The starting design is a nanobody modelled against a target annotated as an extracellular endo-alpha-(1->5)-L-arabinanase C-terminal domain-containing protein.

Target sequence: MKNKIQLFLFFLLVFSNFGFSQEKTIPAKTNINGVWEDINSGVQNAVAIITEQNGKVIFSHYLEWKGQKFTESGIGKRTGNTIIYTVDVTLPIEGWATQGTHTLTLSADGNTLEGTYIDNKKRTGAIAFKRVR

Starting nanobody: EVQLVESGGGLVQPGRSLTLSCAASGFTSSNNVMGWYRQAPGKQRELVALIDVVVTYYADSVKGRFTISRDNAKNSIYLQMNSLRPEDTALYYCAKYEPKRVYGIDNPPGYWGQGTQVTVSS

Co-folded model of the target and the binder:
């Protein structure tokens, strides 16, 4: 059995618990649509633009890292307060991975996304965003 | 204090299976990136498998044969090793990453267990 079985079981469990039949008035800052400041060290002026619709997440992330300015972007899914997406870098950036997977948890107040990344250079670390808007 | 205790190693014949266990204490396993590494004689320690919340990664040499998993009730991670080969012979380490918000660098585990020996031989 491959990685996909573990990921598949997670999606099935998370999907079954998602409760798509729940229609609600969305309180301010309960969805993740918005502009998010990247608060990781070593980057400057880094922001993510995130939108979600029906559990699908679209993510675009501008970074200034070691004098290089670039964007990574991708798509993923939200289930409950867990957001999982894969990003690609459009152009090669020296010292930077070309793909990564981010697993984030939305804080109870809706203003912080925190979690981890695993990239295709076999690196992992913490990642965090704070809502700007 | 963080502690990682591996068990389940042993001597097995090629083609057989073993399950390694890593009991964690001093932190909650489900909130952390953890993994299995191995070090064969004369070689550098290498990553075998990682587990994040629900995302797993495997080294190419073990894909399809090894499965990492987590049991939150026991605060433990496991490595199911099937179809073992002589080249899987190594000291296997459980590892926990220390979360750092830094991009673009190696971010090695901050904590290691003592290791459990796996020997695959006829």
């Amino acid at each position: 059995m491959k990685n996909k079985i573990q990921l598949f079981l997670f999606f099935l469990l998370v999907f079954s618990n998602f409760g798509f039949s729940q229609e609600k008035t969305i309180p301010a800052k309960t969805n993740i649509n918005g502009v998010w400041e990247d608060i990781n060290s070593g980057v400057q002026n880094a922001v993510a633009i995130i939108t979600e619709q029906n559990g699908k997440v679209i993510f675009s992330h501008y970074l200034e890292w070691k004098g290089q300015k670039f964007t990574e972007s991708g798509i993923g899914k939200r289930t409950g307060n867990t957001i999982i997406y894969t990003v690609d870098v459009t152009l090669p950036i020296e010292g930077w991975a070309t793909q990564g997977t981010h697993t984030l948890t939305l804080s109870a107040d809706g203003n912080t996304l925190e979690g981890t990344y695993i990239d295709n250079k076999k690196r992992t670390g913490a990642i965090a965003f704070k809502r700007v808007r | 204090e963080v502690q990682l205790v591996e068990s389940g190693g042993g001597l097995v014949q090629p083609g057989r299976s073993l399950t390694l266990s890593c009991a964690a204490s001093g932190f909650t396993s489900s909130n952390n990136v953890m993994g299995w590494y191995r070090q064969a004689p004369g070689k550098q320690r290498e990553l075998v498998a990682l587990i994040d919340v629900v995302v797993t990664y495997y080294a190419d040499s073990v894909k399809g044969r090894f499965t990492i998993s987590r049991d939150n009730a026991k605060n433990s991670i496991y490595l199911q090793m099937n179809s073992l080969r002589p080249e899987d012979t190594a000291l296997y380490y459980c590892a926990k990453y220390e979360p750092k918000r830094v991009y673009g660098i190696d971010n090695p585990p901050g904590y290691w267990g003592q290791g459990t020996q796996v020997t695959v031989s006829s």

Numbering is sequential along each chain, with no antibody scheme. CDR1 and CDR2 rest on the target's strands, around T101, T103, T116 and I118. CDR3 runs beside the target strand carrying R123 to A128 and extends to the loops holding N40 and W96.

All structures and outcomes here come from computation, and none has been measured. Each variant is built on and compared with the reference, the best design so far.

## Y103R

Y103R, in CDR3, is predicted to be tolerated, with no real gain, so the reference stays. The tyrosine hydrogen-bonds to target D38 and nestles among N40, V43, W96, Y117 and I127. Arginine gives up D38, Y117 and I127, but adds a salt bridge to target E72 and a backbone hydrogen bond with S41. The gains may offset the losses.

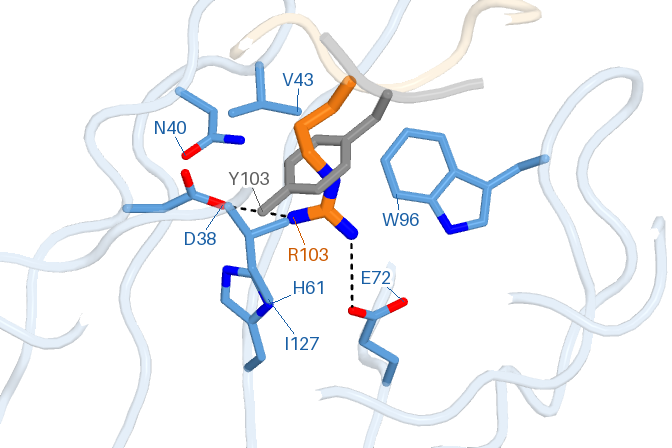
Y103R, with the old side chain in gray, the new one in orange, and target residues including D38, E72 and W96 in blue. Each close-up shows one of several predicted models, with close polar atoms joined by dashes; a bond that most other predictions lack is treated as absent in the text.

## Y57W

With Y57W, the modelled interaction gets weaker. This CDR2 tyrosine lies against target K122, whose long aliphatic stem offers a surface for nonpolar contact. The variant cannot be placed reliably, so it is only an inference that tryptophan is too bulky here.

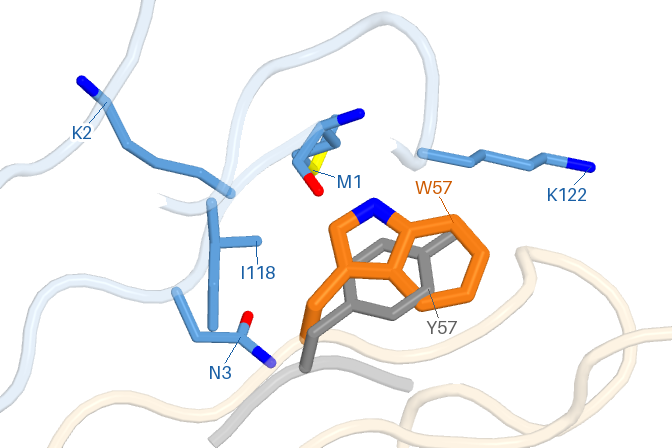
Y57W near target I118 and K122.

## V102Y

V102Y is expected to hurt. In the reference, this CDR3 valine hydrogen-bonds through its backbone to target Y117. No dependable structure emerges for the variant, but accommodating a large ring could pull that backbone out of position.

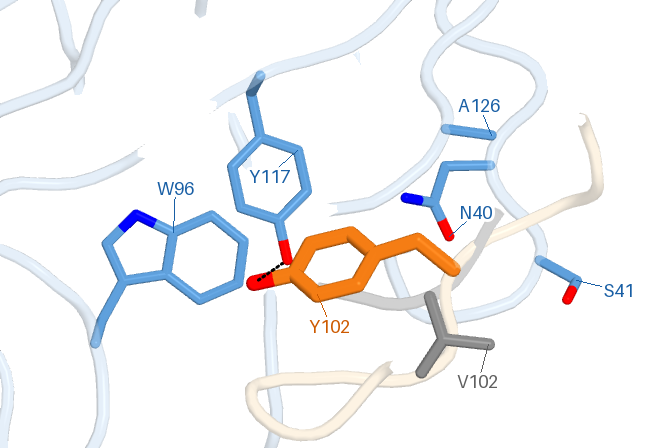
V102Y with target N40, S41, W96 and Y117.

## Y103I

Y103I weakens the modelled interaction and leaves the binding geometry uncertain. Isoleucine cannot reproduce the tyrosine's side-chain hydrogen bond to target D38. Since arginine is tolerated, the site may call for a long side chain with a polar tip.

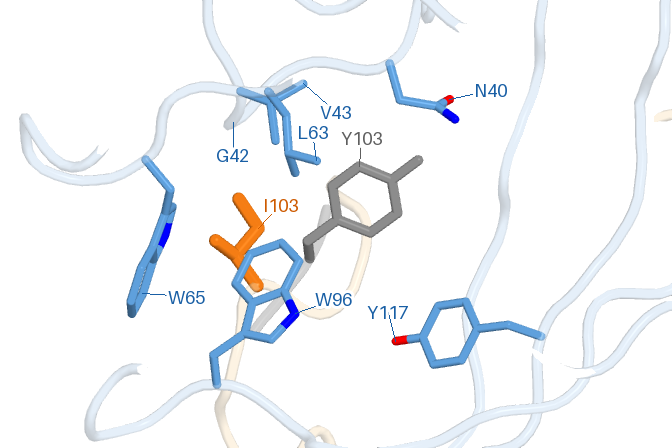
Y103I among target V43, L63, W96 and Y117.

## Y58H+K100R

The pair Y58H+K100R is predicted to be damaging. Binder Y58 has no lasting contact with the target, while K100 pairs backbone to backbone with target A126, as arginine could in principle. Those contacts do not explain the loss, and the variant gives no trustworthy complex to inspect.

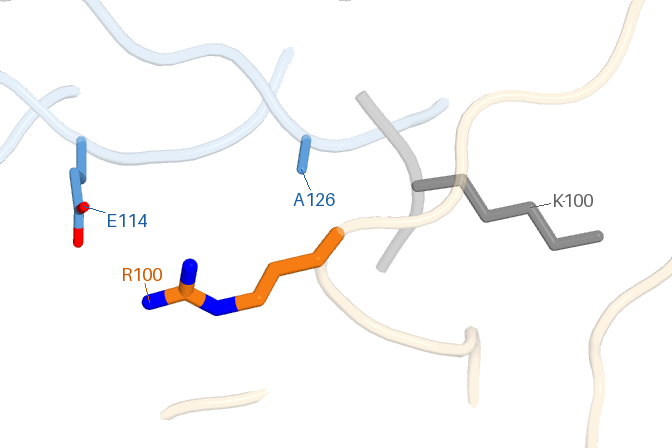
K100R laid onto the reference pose, beside target E114 and A126.

## V102T

V102T also comes out weaker in the model, with no settled placement. Threonine is close to valine in shape and could offer the same backbone bond to target Y117, but it trades a methyl for a hydroxyl. Taken with V102Y, this suggests a preference for a small, nonpolar side chain.

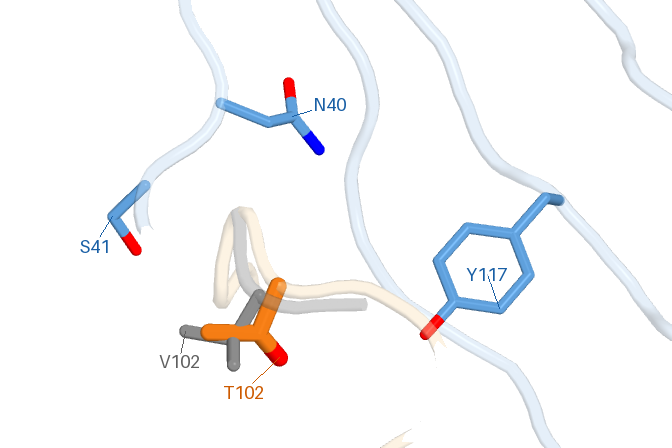
V102T beside target N40, S41 and Y117.

## V54F+Y58H

Combining V54F+Y58H in CDR2 is expected to hurt. Binder V54 only grazes target I84, and Y58 has no steady partner. The variant's contacts are unresolved. Y58H appears in both this pair and the earlier losing one, which makes it a suspect, but neither variant isolates it.

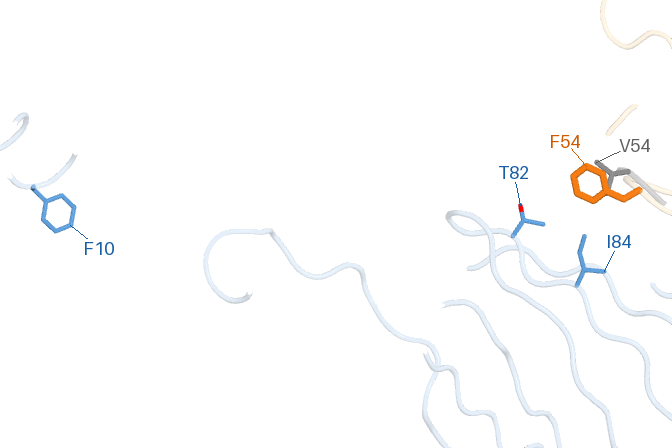
V54F with target F10, T82 and I84.

## G104L

The prediction for G104L is a weaker interaction. The CDR3 glycine donates or accepts a backbone hydrogen bond with target R123. Glycine fits tight spaces and unusual backbone angles, so leucine may crowd or distort the loop, though the variant's pose is too uncertain to confirm this.

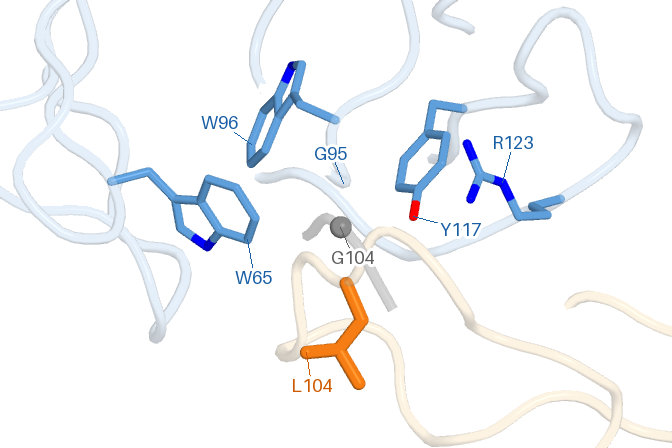
G104L near target W96, Y117 and R123.

## N107Q+G110A

With N107Q+G110A, the modelled interaction gets much stronger, and this variant becomes the reference. Binder N107 hydrogen-bonds to the backbone of target T124, whereas glutamine merely brushes T124 and G125. Position 110 has no steady target contact before or after. Elsewhere, binder P99 gains contact with target G125.

These small changes hardly explain so large a gain. Alanine may stiffen CDR3 in a useful shape, but the two substitutions cannot be credited separately.

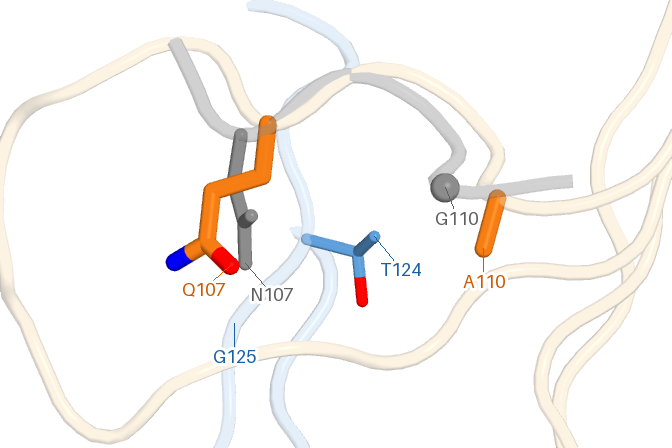
N107Q+G110A with target T124 and G125.

## P99V+D106R

P99V+D106R is predicted to be very damaging. Valine keeps the proline's contacts with target G125 and A126 and adds T124. Arginine stays against target R123, as aspartate does, and adds a hydrogen bond to the K121 backbone. Meanwhile, binder Y103 loses touch with target L63. Losing proline's rigidity, or putting a positive charge beside R123, may cost more than the new contacts return.

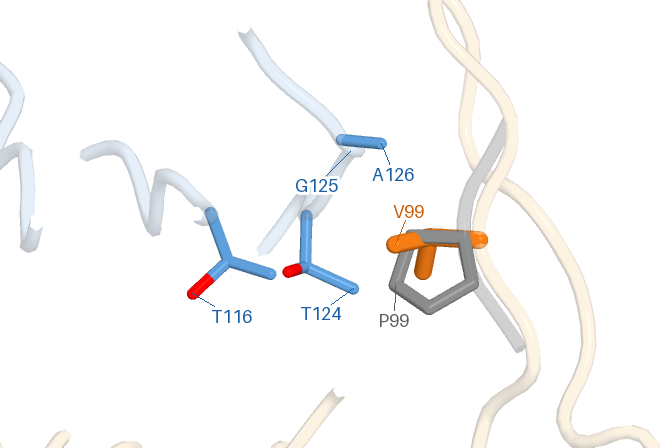
P99V against target T124, G125 and A126.

## Y97M+R101W

Y97M+R101W sharply weakens the modelled interaction, and no reliable complex results. Binder Y97 rests on target T124. R101 lies across target N40, A126 and A128, bonds with S41 through the backbone, and forms a salt bridge with E114. Tryptophan lacks arginine's charge and flexibility, a plausible cause, although removing the ring at 97 may also matter.

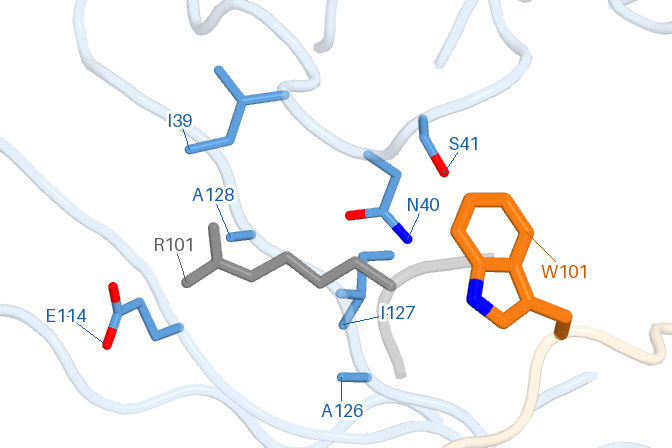
R101W laid onto the reference pose, among target N40, S41, E114 and A128.

## V53L+Y97F

V53L+Y97F is expected to help, and both substitutions join the reference. The partners are unchanged: binder 53 meets target T103, and binder 97 meets T124. Leucine may fill its space better, or phenylalanine may supply the useful ring without an unneeded hydroxyl. Either could suit a threonine's methyl group.

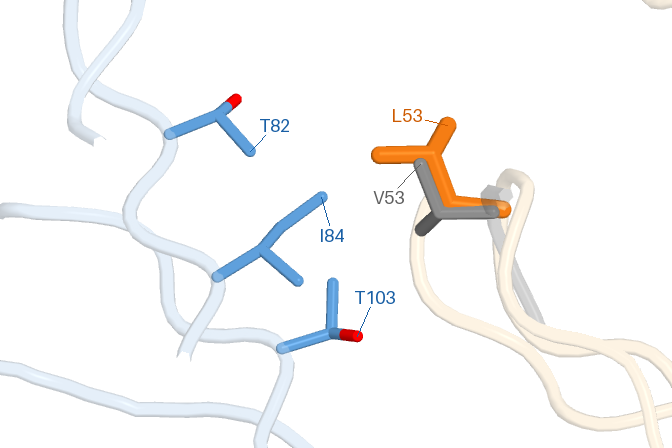
V53L near target T82, I84 and T103.

## L50Q+P99T

A much weaker modelled interaction follows from L50Q+P99T. Binder L50 makes a hydrophobic contact with target I118, and P99 sits over G125 and A126. The variant has no convincing placement. Both substitutions add polarity at nonpolar contacts, and the proline's constraint is again lost, so either could be responsible.

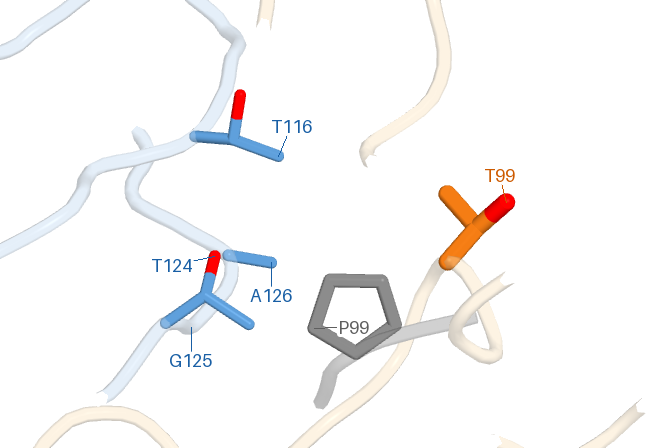
P99T laid onto the reference pose, by target T124, G125 and A126.

## K100M+D106Q

K100M+D106Q is expected to hurt badly. Methionine preserves the backbone pairing with target A126, and glutamine still touches R123. Binder D52 gains a hydrogen bond to target T103, while binder V102 loses its backbone bond to Y117. Removing these charges may shift CDR3 or sacrifice attraction to the target, such as that between binder D106 and target R123.

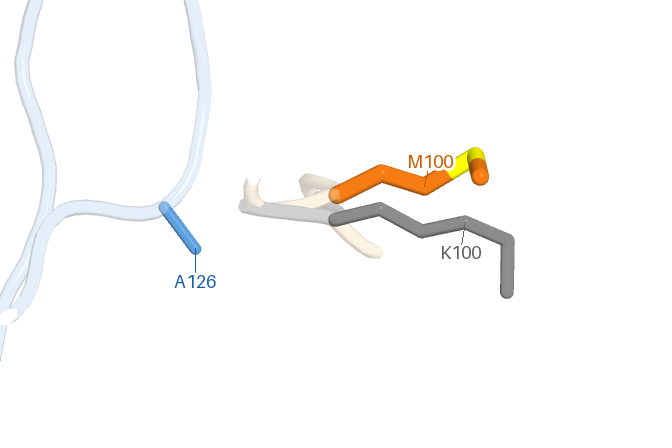
K100M next to target A126.

## Y57L

Y57L is predicted to be advantageous and is carried into the reference. Leucine touches target I118 and K122, just as tyrosine does by this stage. Given the earlier loss with tryptophan, a smaller aliphatic side chain seems to fit better against the isoleucine and the lysine's stem.

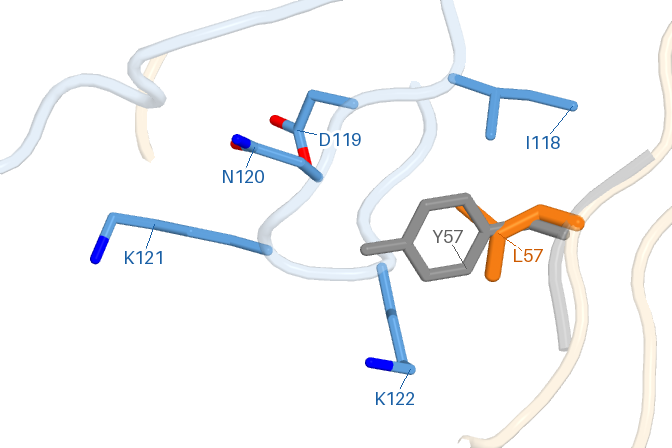
Y57L beside the target stretch from I118 to K122.

## L53I+R101I

With L53I+R101I, the modelled interaction gets far weaker. In the reference, binder L53 meets target T103, while R101 spreads over I39, N40 and A126 to A128 and pairs with the S41 backbone. The new contacts cannot be read with confidence. Like tryptophan, isoleucine may be a poor substitute for a long, flexible, charged side chain, though altered branching at 53 could contribute.

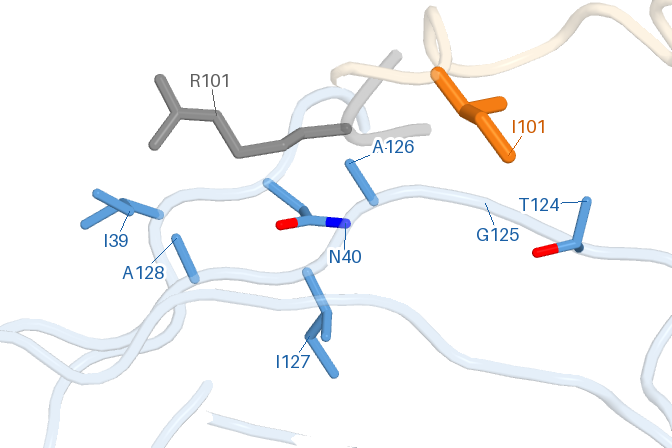
R101I laid onto the reference pose, near target I39, N40, A126 and A128.

## What this target wants

The best design overall carries V53L+Y57L+Y97F+N107Q+G110A. Its interface is confidently modelled, and its predicted interaction is much stronger than the starting design's.

Final nanobody: EVQLVESGGGLVQPGRSLTLSCAASGFTSSNNVMGWYRQAPGKQRELVALIDLVVTLYADSVKGRFTISRDNAKNSIYLQMNSLRPEDTALYYCAKFEPKRVYGIDQPPAYWGQGTQVTVSS

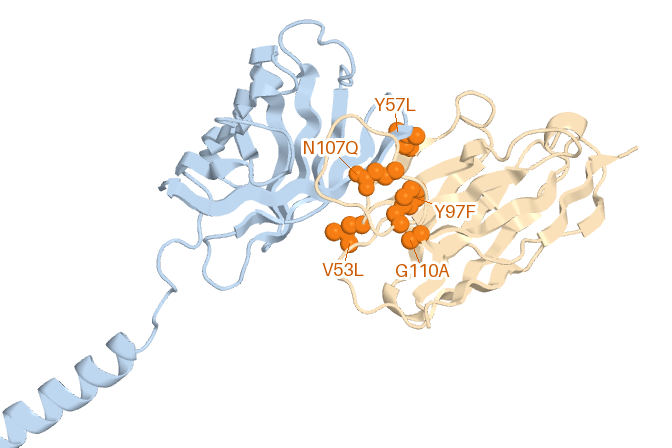
The whole final complex, with the target in pale blue, the binder in pale orange, and side chains that differ from the start as orange spheres.

The predictions favor a CDR3 whose backbone, at positions 100, 101, 102 and 104, hydrogen-bonds to target A126, S41, Y117 and R123 respectively. Single substitutions support a small nonpolar residue at binder 102, a long polar-tipped one at 103, and glycine at 104. Paired substitutions suggest, less directly, keeping P99, K100, R101, D106 and an aromatic ring at 97, and using Q107 together with A110.

In CDR2, they favor medium-sized aliphatic side chains: leucines at 50 and 57 against target I118, and at 53 against T103, with the clearest evidence at 57. Binder D52 adds hydrogen bonds to target T103 and T116, while framework L47 and D60 meet target K122 through packing and a salt bridge.

The changes to avoid, by these predictions, are extra bulk at binder 57, 102 or 104, a hydroxyl at 102, and a short hydrophobic residue at 103. Extra contacts alone are a poor guide, and preserving the shape of CDR3 appears to matter more.